The target was Gar1, an archaeal protein of the H/ACA RNA-protein complex: MDFLGKVTEITTDGRLIVQCSEAPEIGAFVFDSGQNRMGIVKRVFGPVSAPYASVETRAAATDQMIGTNLYTKGGKQHGKDKGRSRRD

The starting binder was an antibody Fv: VH: QVQLVQSGAEVKKPGSSVKVSCKASGGTFSDYLMHWVRQAPGQGLEWMGGIDPEYDIADYNQRFKGRVTITADESTSTAYMELSSLRSEDTAVYYCARGGYDLLSPGLLAYWGQGTLVTVSS VL: DIVMTQTPLSLSVTPGQPASISCRSSQSLLYSNSVSALHWYLQKPGQSPQLLIYFASTRASGVPDRFSGSGSGTDFTLKISRVEAEDVGVYYCMQSYQSPRTFGQGTKLEIK

Predicted starting complex, target first:
Amino acid sequence: MDFLGKVTEITTDGRLIVQCSEAPEIGAFVFDSGQNRMGIVKRVFGPVSAPYASVETRAAATDQMIGTNLYTKGGKQHGKDKGRSRRD
Amino acid sequence: QVQLVQSGAEVKKPGSSVKVSCKASGGTFSDYLMHWVRQAPGQGLEWMGGIDPEYDIADYNQRFKGRVTITADESTSTAYMELSSLRSEDTAVYYCARGGYDLLSPGLLAYWGQGTLVTVSS
Amino acid sequence: DIVMTQTPLSLSVTPGQPASISCRSSQSLLYSNSVSALHWYLQKPGQSPQLLIYFASTRASGVPDRFSGSGSGTDFTLKISRVEAEDVGVYYCMQSYQSPRTFGQGTKLEIK
């Protein structure tokens, strides 16, 4: 796994904002230190030298996630999410 | 209510394989990681691996890599653990355990099956 | 692999007396700024393990308040303020900080 960055903020709709050392690919799988899938990179923004990523997660995040280290395995996930009903 | 119901006890010969099932109810099956833990007689707990059923992403304890395969079938809400090349030291109770829904708890073993005794003897 | 070390491995307690179990990890389990990925389980005789305490100090649903957890980083403690007969079993700590997840050796609690 490649280090993505540290969670710095939680959006009002519960997405993770990650301060990265390098810009990740949109659609990359995101994992925690335990190799648990946390979500998918949806946006990349900010300056080239200090990029940020927005991560869409399976459940809304809370402030307890601030300071979590996140990782990628590279490659893109081909979504099947639109063909599934999810309970929230 | 979360319930995990496992397949029944098995007696196996060395060199064979065993496949244990774990049927889940409560919640949407693919929302939760499923883990497998074993316990040899009189011994402690050992994590074998887990699966994310939404994307079929499995993670294995390297001690078992090459012998363990974890799969999931969403249509039946059932996870499977298959252990090959069985040895006598694989005699153990095998548990499935389900993580929580929130982002902090996918690696948490919040709910456990009843266990499946696998006995490997010649 | 993260090594989890429990002390003591066996504990014999008079009913109504307190008990304390220590768990030490070989590296920090600090998952976020506010959360350590350390959990406690009880396995009663003949039963599956059950979650008692998660993230070091949060009691699972239905767990009596005589159980409490504390600690952060590498050193963690489970306390039972007044041991009851139903508390008999083996207590395990477990880390979910990294793969593979690893358990302590277990602490067997008995009533004397």
């Amino acid at each position: 796994m490649d280090f993505l960055g540290k969670v710095t903020e939680i959006t009002t709709d519960g997405r993770l904002i990650v301060q990265c050392s390098e810009a990740p690919e949109i659609g990359a799988f995101v994992f925690d230190s335990g190799q648990n899938r946390m979500g998918i990179v949806k946006r990349v923004f900010g300056p080239v030298s200090a990029p940020y990523a927005s991560v869409e997660t399976r459940a809304a995040a809370t402030d307890q996630m601030i300071g979590t280290n996140l990782y990628t395995k590279g490659g893109k996930q081909h979504g099947k999410d639109k063909g599934r009903s999810r309970r929230d | 209510q979360v319930q995990l119901v496992q397949s029944g006890a098995e007696v196996k010969k060395p060199g064979s394989s065993v496949k244990v099932s774990c049927k889940a109810s409560g919640g949407t099956f693919s929302d939760y990681l499923m883990h497998w833990v074993r316990q040899a007689p009189g011994q402690g707990l050992e994590w074998m691996g887990g699966i994310d059923p939404e994307y079929d992403i499995a993670d294995y304890n390297q001690r078992f890599k090459g012998r363990v395969t974890i799969t999931a079938d969403e249509s039946t809400s059932t996870a499977y653990m298959e252990l090959s090349s069985l040895r006598s030291e694989d005699t153990a109770v095998y548990y499935c355990a389900r993580g929580g829904y929130d982002l902090l708890s996918p690696g948490l073993l919040a709910y456990w099956g009843q266990g499946t005794l696998v006995t490997v003897s010649s | 692999d993260i090594v989890m070390t429990q002390t003591p491995l066996s504990l014999s307690v008079t009913p109504g007396q307190p008990a304390s179990i220590s768990c030490r990890s070989s590296q920090s389990l600090l998952y976020s700024n506010s959360v350590s990925a350390l959990h406690w389980y009880l396995q009663k005789p003949g039963q599956s393990p059950q979650l008692l305490i998660y993230f070091a100090s949060t009691r699972a649903s239905g767990v009596p308040d005589r159980f409490s957890g504390s600690g952060s980083g590498t050193d963690f403690t489970l306390k039972i303020s007044r041991v009851e007969a139903e508390d008999v079993g083996v207590y395990y700590c477990m880390q979910s900080y990294q793969s593979p997840r690893t358990f302590g050796q277990g602490t067997k609690l008995e009533i004397k």

Binder residues carry H: or L: for the heavy or light chain, numbered sequentially along each, and target residues have no prefix. The structures and binding effects are all model predictions, and experiments might show otherwise.

The site combined two loop arginines, R37 and R58, with hydrophobic and polar patches. At the start, CDR-H2 paired acids with R37 and covered the strand residues F29 and F31, while CDR-H3 reached M38 and the helical Q64 and M65. The light chain hydrogen-bonded along the D32 to N36 loop and to the backbone of Q64 and I66.

Upon H:D102P + L:R101K, the complex was predicted to form far less readily. H:D102 had made a backbone hydrogen bond to R58, and L:R101 had bonded to N36 and the G34 backbone. The variant had no reliable pose to explain the loss, and the starting Fv remained the working design.

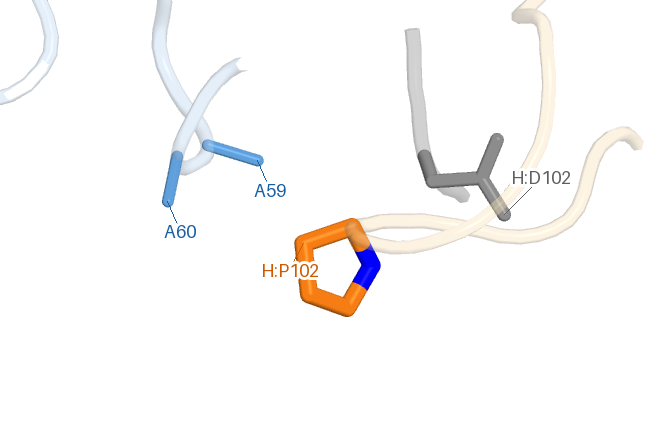
H:D102P beside A59 and A60, with the old side chain gray, the new one orange and target residues blue. In every panel, a dashed line is a polar contact in that particular model; the discussion ignores those that don't recur across predictions.

H:D102P + L:S36H in the binder strengthened predicted binding, and both were carried forward. The proline rested against R58 instead of hydrogen-bonding to it. H:Y101 and H:L103 also let go of R58, which gained a salt bridge to H:E54. Position L:36 made no lasting contact with either side chain. Proline may have reshaped CDR-H3, but its share could not be separated from the histidine's.

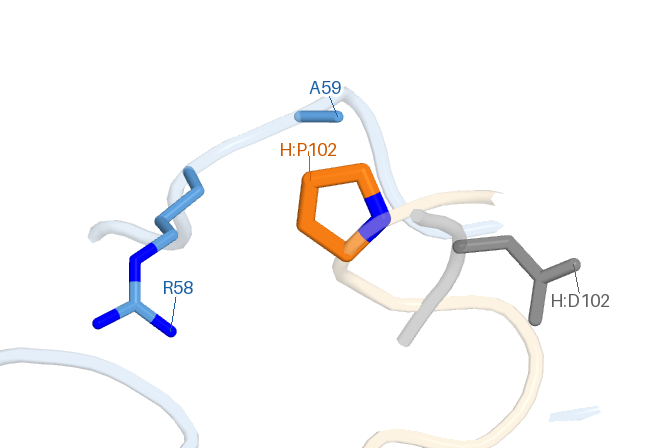
H:D102P beside R58 and A59.

Computationally, the binder carrying L:V35Q + L:S99L bound far less favorably than the working design. L:V35 in CDR-L1 had leaned on Q64, and L:S99 in CDR-L3 on the target's Q35. The larger replacements may have crowded these contacts, though no dependable structure emerged to check this.

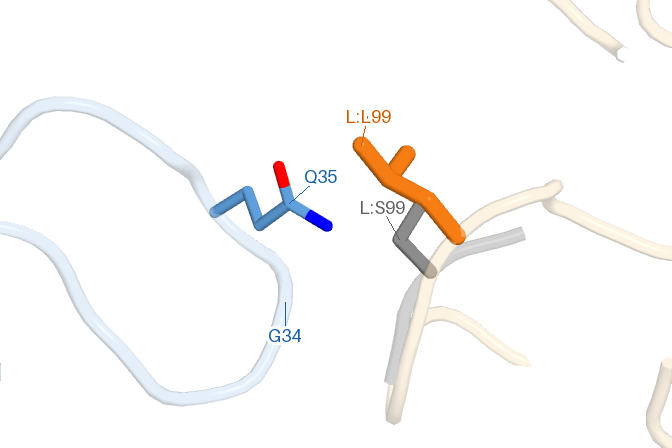
L:S99L near G34 and Q35.

The predicted effect of H:Y55E + H:I57D on binding, judged against the working design, was a reduction. The tyrosine had spanned F29, R37, I40 and Q77, of which glutamate kept only F29. The aspartate exchanged isoleucine's contacts with F29 and F31 for salt bridges to K73 and K76. Those ion pairs apparently did not repay the lost hydrophobic packing.

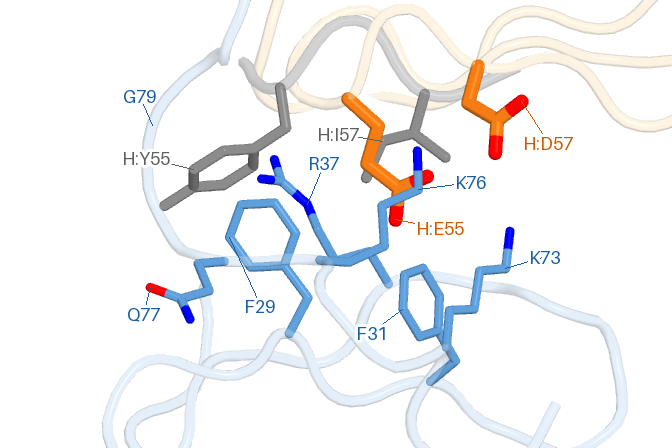
H:Y55E + H:I57D among F29, F31, R37, K73 and K76.

Our model suggested that H:D52N greatly hindered recognition of the target. This CDR-H2 aspartate had bridged both R37 and R58, and without it the Fv could not be placed reliably. Asparagine is nearly the same size but neutral, so the charge was probably what mattered.

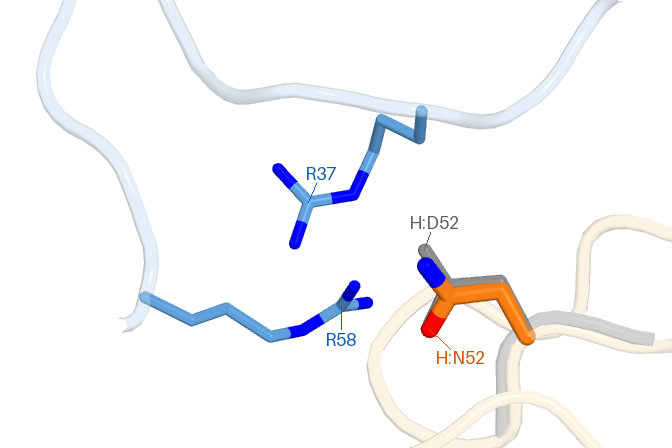
H:D52N laid onto the earlier design's pose, with R37 and R58.

The computed effect of H:L33D + L:R101K on binding was favorable, and this became the working design. In CDR-H1, a leucine lying against N36 gave way to an aspartate salt-bridged to R58, and H:D31 gained a backbone hydrogen bond to the same arginine. The lysine kept the bond to N36 but not to G34, while H:L103 left M38 and T57. The new ion pair was a plausible source of the gain, though untested alone. L:R101K had fared badly earlier, so its company evidently mattered.

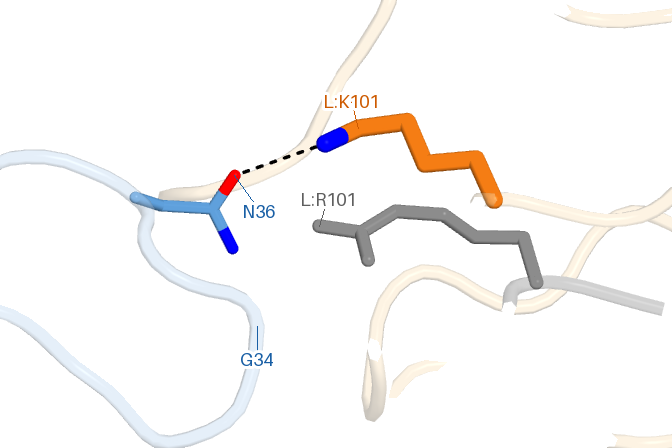
L:R101K beside G34 and N36.

Upon L:Y31N + L:V35L, the modelled complex formed much less readily. L:Y31 had hydrogen-bonded to D32 and lain against D32, M65 and T68, whereas asparagine only grazed G67, T68 and N69. The leucine scarcely reached Q64, and L:F55 lost M65. Together the changes seemed to loosen the grip of CDR-L1.

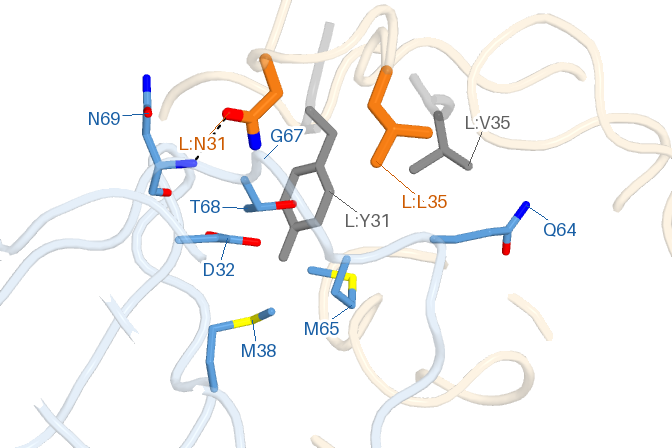
L:Y31N + L:V35L with D32, Q64, M65 and T68.

H:D52L + L:Q98F in the binder sharply weakened predicted binding. Leucine still touched R37 but could form neither of the aspartate's salt bridges, and position L:98 stayed marginal near G34. The Fv shifted, and H:D33 lost its bridge to R58 as H:D31 gained one. This again suggested a need for charge at H:52.

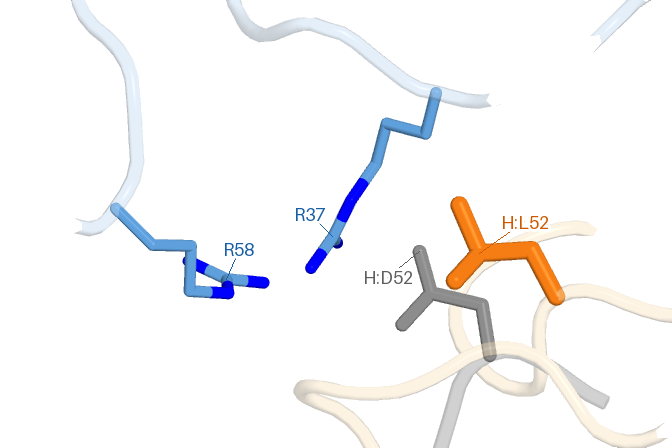
H:D52L beside R37 and R58.

Computationally, the binder carrying H:D33G + L:V35R bound much less favorably than the working design, with no trustworthy pose. Glycine removed a carboxylate paired with R58, and arginine put a long, charged side chain where valine had met Q64. Either could have been responsible.

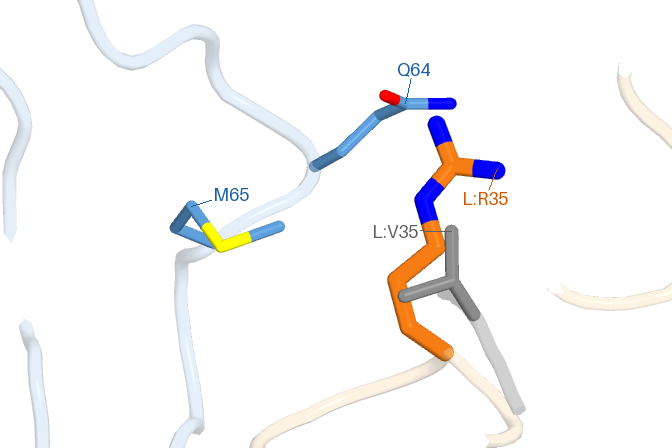
L:V35R laid onto the earlier design's pose, with Q64 and M65.

The predicted effect of L:F55M, judged against the working design, was about neutral, and the change was not kept. This CDR-L2 position lost its contact with M65, while H:L103 picked up T57, A59 and A61, and H:L104 lost A61. The ring's contact looked dispensable, or was offset by CDR-H3.

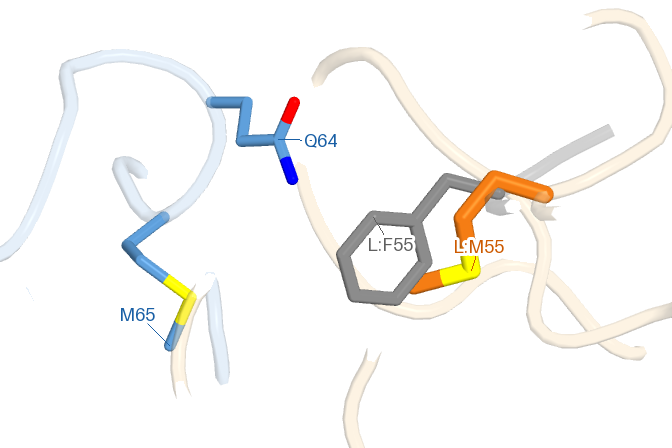
L:F55M near Q64 and M65.

Our model suggested that H:I57L + L:F55H left recognition much the same, and neither was retained. H:I57 had no persistent contact in the working design, whereas leucine reached F29 and F31. The histidine gave up M65. H:E54 also gained a salt bridge to R84 and H:Y55 a hydrogen bond to Q77, yet these additions brought no net benefit.

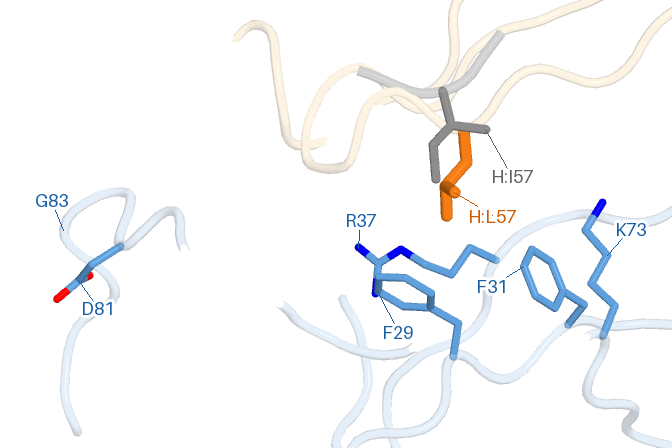
H:I57L with F29, F31 and R37.

The computed effect of H:G107A + L:S32K on binding was strongly detrimental. Alanine, like glycine, only brushed N36. Lysine kept serine's hydrogen bond to the Q64 backbone and its contact with T68, but traded M65 for G67. Nearby, L:Y31 lost M65 and L:N33 lost its backbone pairing with I66, suggesting that CDR-L1 had been pushed out of place.

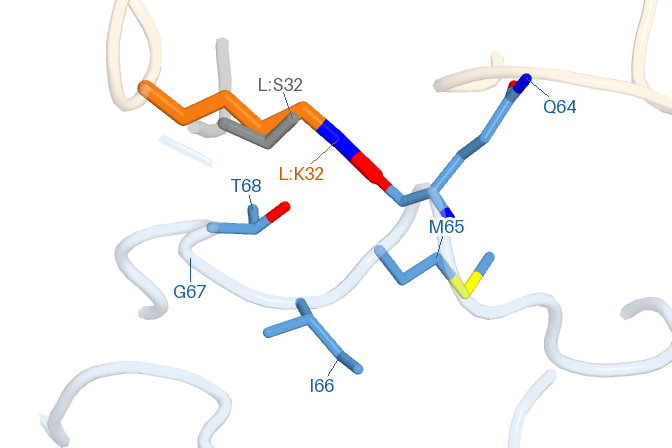
L:S32K along Q64, M65, I66, G67 and T68.

Upon H:D31Q + L:S32R, the complex was predicted to form less readily. Glutamine preserved the backbone bond to R58, and arginine the bond to Q64. Although H:L103 gained packing, L:Y31 again lost M65 and L:N33 its bond to I66. Seeing this with both lysine and arginine suggested that a long, basic side chain at L:32 disturbed its neighbors.

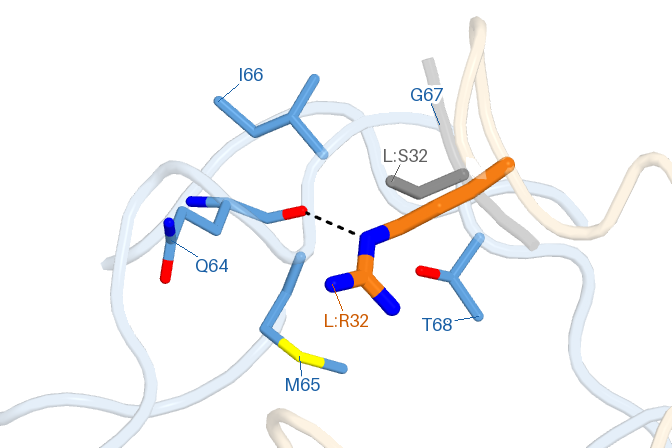
L:S32R along Q64, M65, I66, G67 and T68.

H:I57D + H:G107H in the binder weakened predicted binding. The aspartate only skimmed F31 and R37, while the histidine found a hydrogen bond to D32. The pose moved, however, and H:S30 lost its backbone bond to R58 and H:P106 its contact with M38. Making room for histidine, or setting an acid beside an aromatic patch, may have outweighed the new bond.

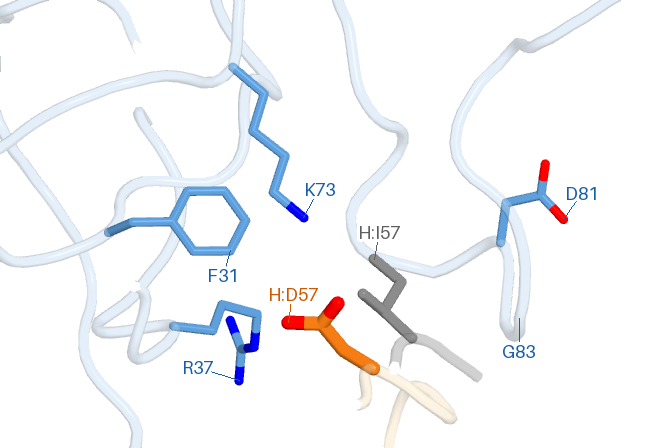
H:I57D near F31, R37 and K73.

Computationally, the binder carrying H:D59G + L:V35P bound far less favorably than the working design. H:D59 had made only glancing contact with Q35, while L:V35 had sat against Q64. Glycine loosens a backbone and proline constrains it, so either loop could have changed shape, but the pose was too uncertain to tell.

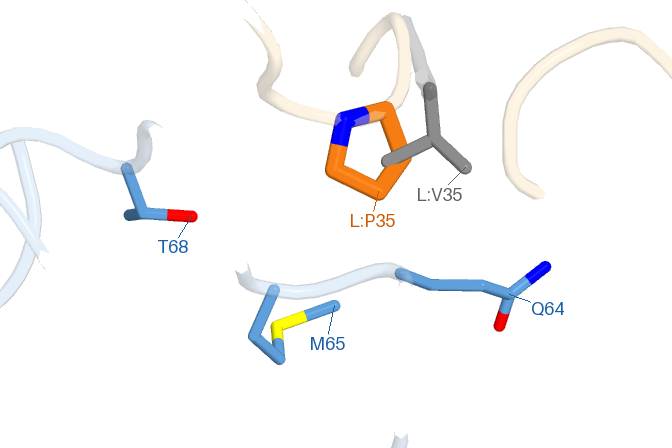
L:V35P laid onto the earlier design's pose, with Q64, M65 and T68.

The predicted effect of H:Y32R + L:K101D on binding, judged against the working design, was a large reduction. The first change placed a positive charge where tyrosine had brushed R58, and the second replaced the lysine bonded to N36 with a short acid. Repulsion and a lost hydrogen bond were both plausible, though there was no convincing pose to confirm them.

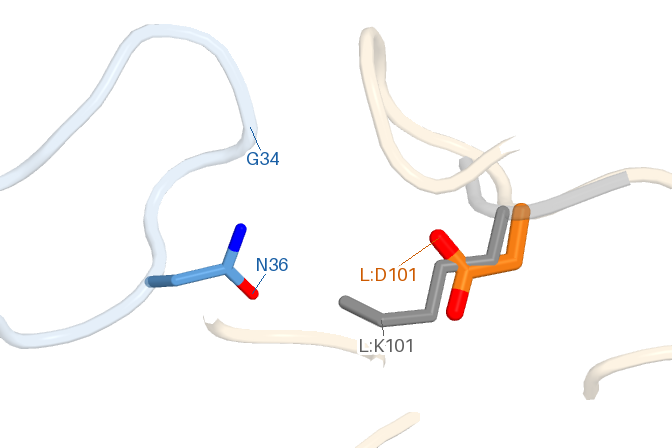
L:K101D laid onto the earlier design's pose, with G34 and N36.

Our model suggested that H:D31H + H:Y55N severely hindered recognition. Histidine lay against R58 without the former backbone bond, and asparagine kept F29 but lost R37. The Fv shifted, and both H:D33 and H:D52 lost their salt bridges to R58. The damage thus seemed to spread beyond the changed positions into the acidic cluster.

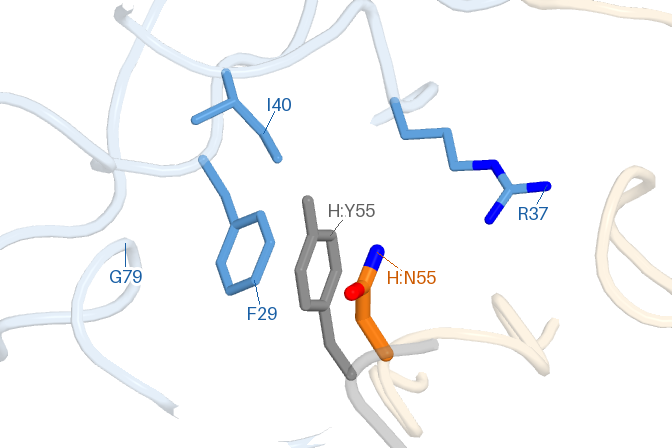
H:Y55N with F29, R37 and I40.

The computed effect of H:P106I on binding was favorable, and the change was kept. The CDR-H3 proline had touched N36 and M38, whereas isoleucine packed against M38 and R58. H:L103 also settled against L16, M38 and T57. The branched side chain, or the freer backbone, probably let the loop fit this hydrophobic patch better. That apparently outweighed the lost contacts of H:S30 with R58, H:L104 with A61 and L:S32 with M65.

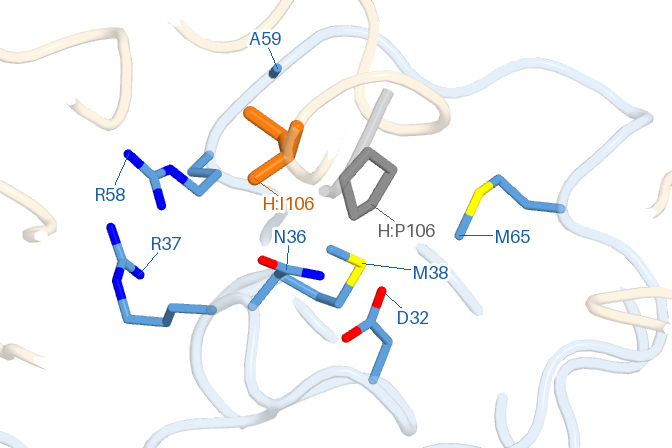
H:P106I among N36, M38, R58 and M65.

The best design therefore carried H:L33D + H:D102P + H:P106I + L:S36H + L:R101K. It was predicted to bind far better than the starting Fv, with a confidently modelled interface.

Its sequence was: VH: QVQLVQSGAEVKKPGSSVKVSCKASGGTFSDYDMHWVRQAPGQGLEWMGGIDPEYDIADYNQRFKGRVTITADESTSTAYMELSSLRSEDTAVYYCARGGYPLLSIGLLAYWGQGTLVTVSS VL: DIVMTQTPLSLSVTPGQPASISCRSSQSLLYSNSVHALHWYLQKPGQSPQLLIYFASTRASGVPDRFSGSGSGTDFTLKISRVEAEDVGVYYCMQSYQSPKTFGQGTKLEIK

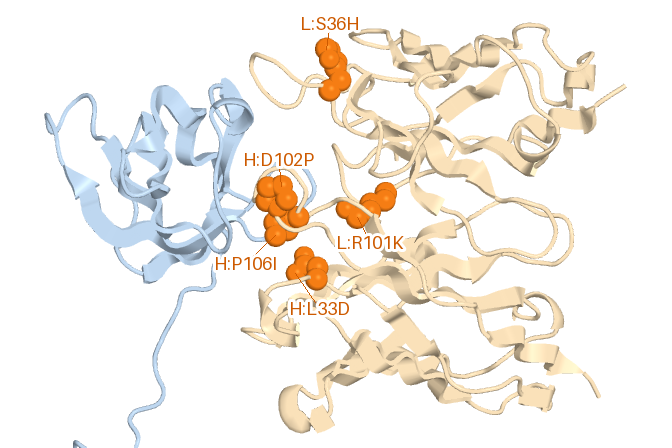
The whole final complex, with the target pale blue, the binder pale orange and side chains that differ from the start as orange spheres.

Overall, the predictions favored acids around the target's two arginines, with H:D33 facing R58, H:E54 facing R37 and H:D52 bridging both. The evidence was clearest for H:D52, where even the matching amide was very costly. They also favored hydrophobic side chains alongside those charges: H:L103, H:L104 and H:I106 over the patch around M38 and M65, and tyrosine at H:55 with isoleucine or leucine at H:57 over F29 and F31. In CDR-L1, the preferred arrangement kept L:Y31 on D32, a small serine at L:32, the L:N33 backbone paired with I66 and a compact valine at L:35. H:P102, L:H36 and L:K101 arrived in paired changes, so their individual value remained open, while L:55 tolerated substitution.

The predictions argued against removing the acids at H:33 and H:52, putting polar replacements at H:55 or H:57, enlarging H:G107 or L:S32, and replacing L:Y31 or L:V35, although most of that evidence also came from paired changes. A new salt bridge or hydrogen bond was no guarantee of better predicted binding when existing packing or loop contacts were lost with it.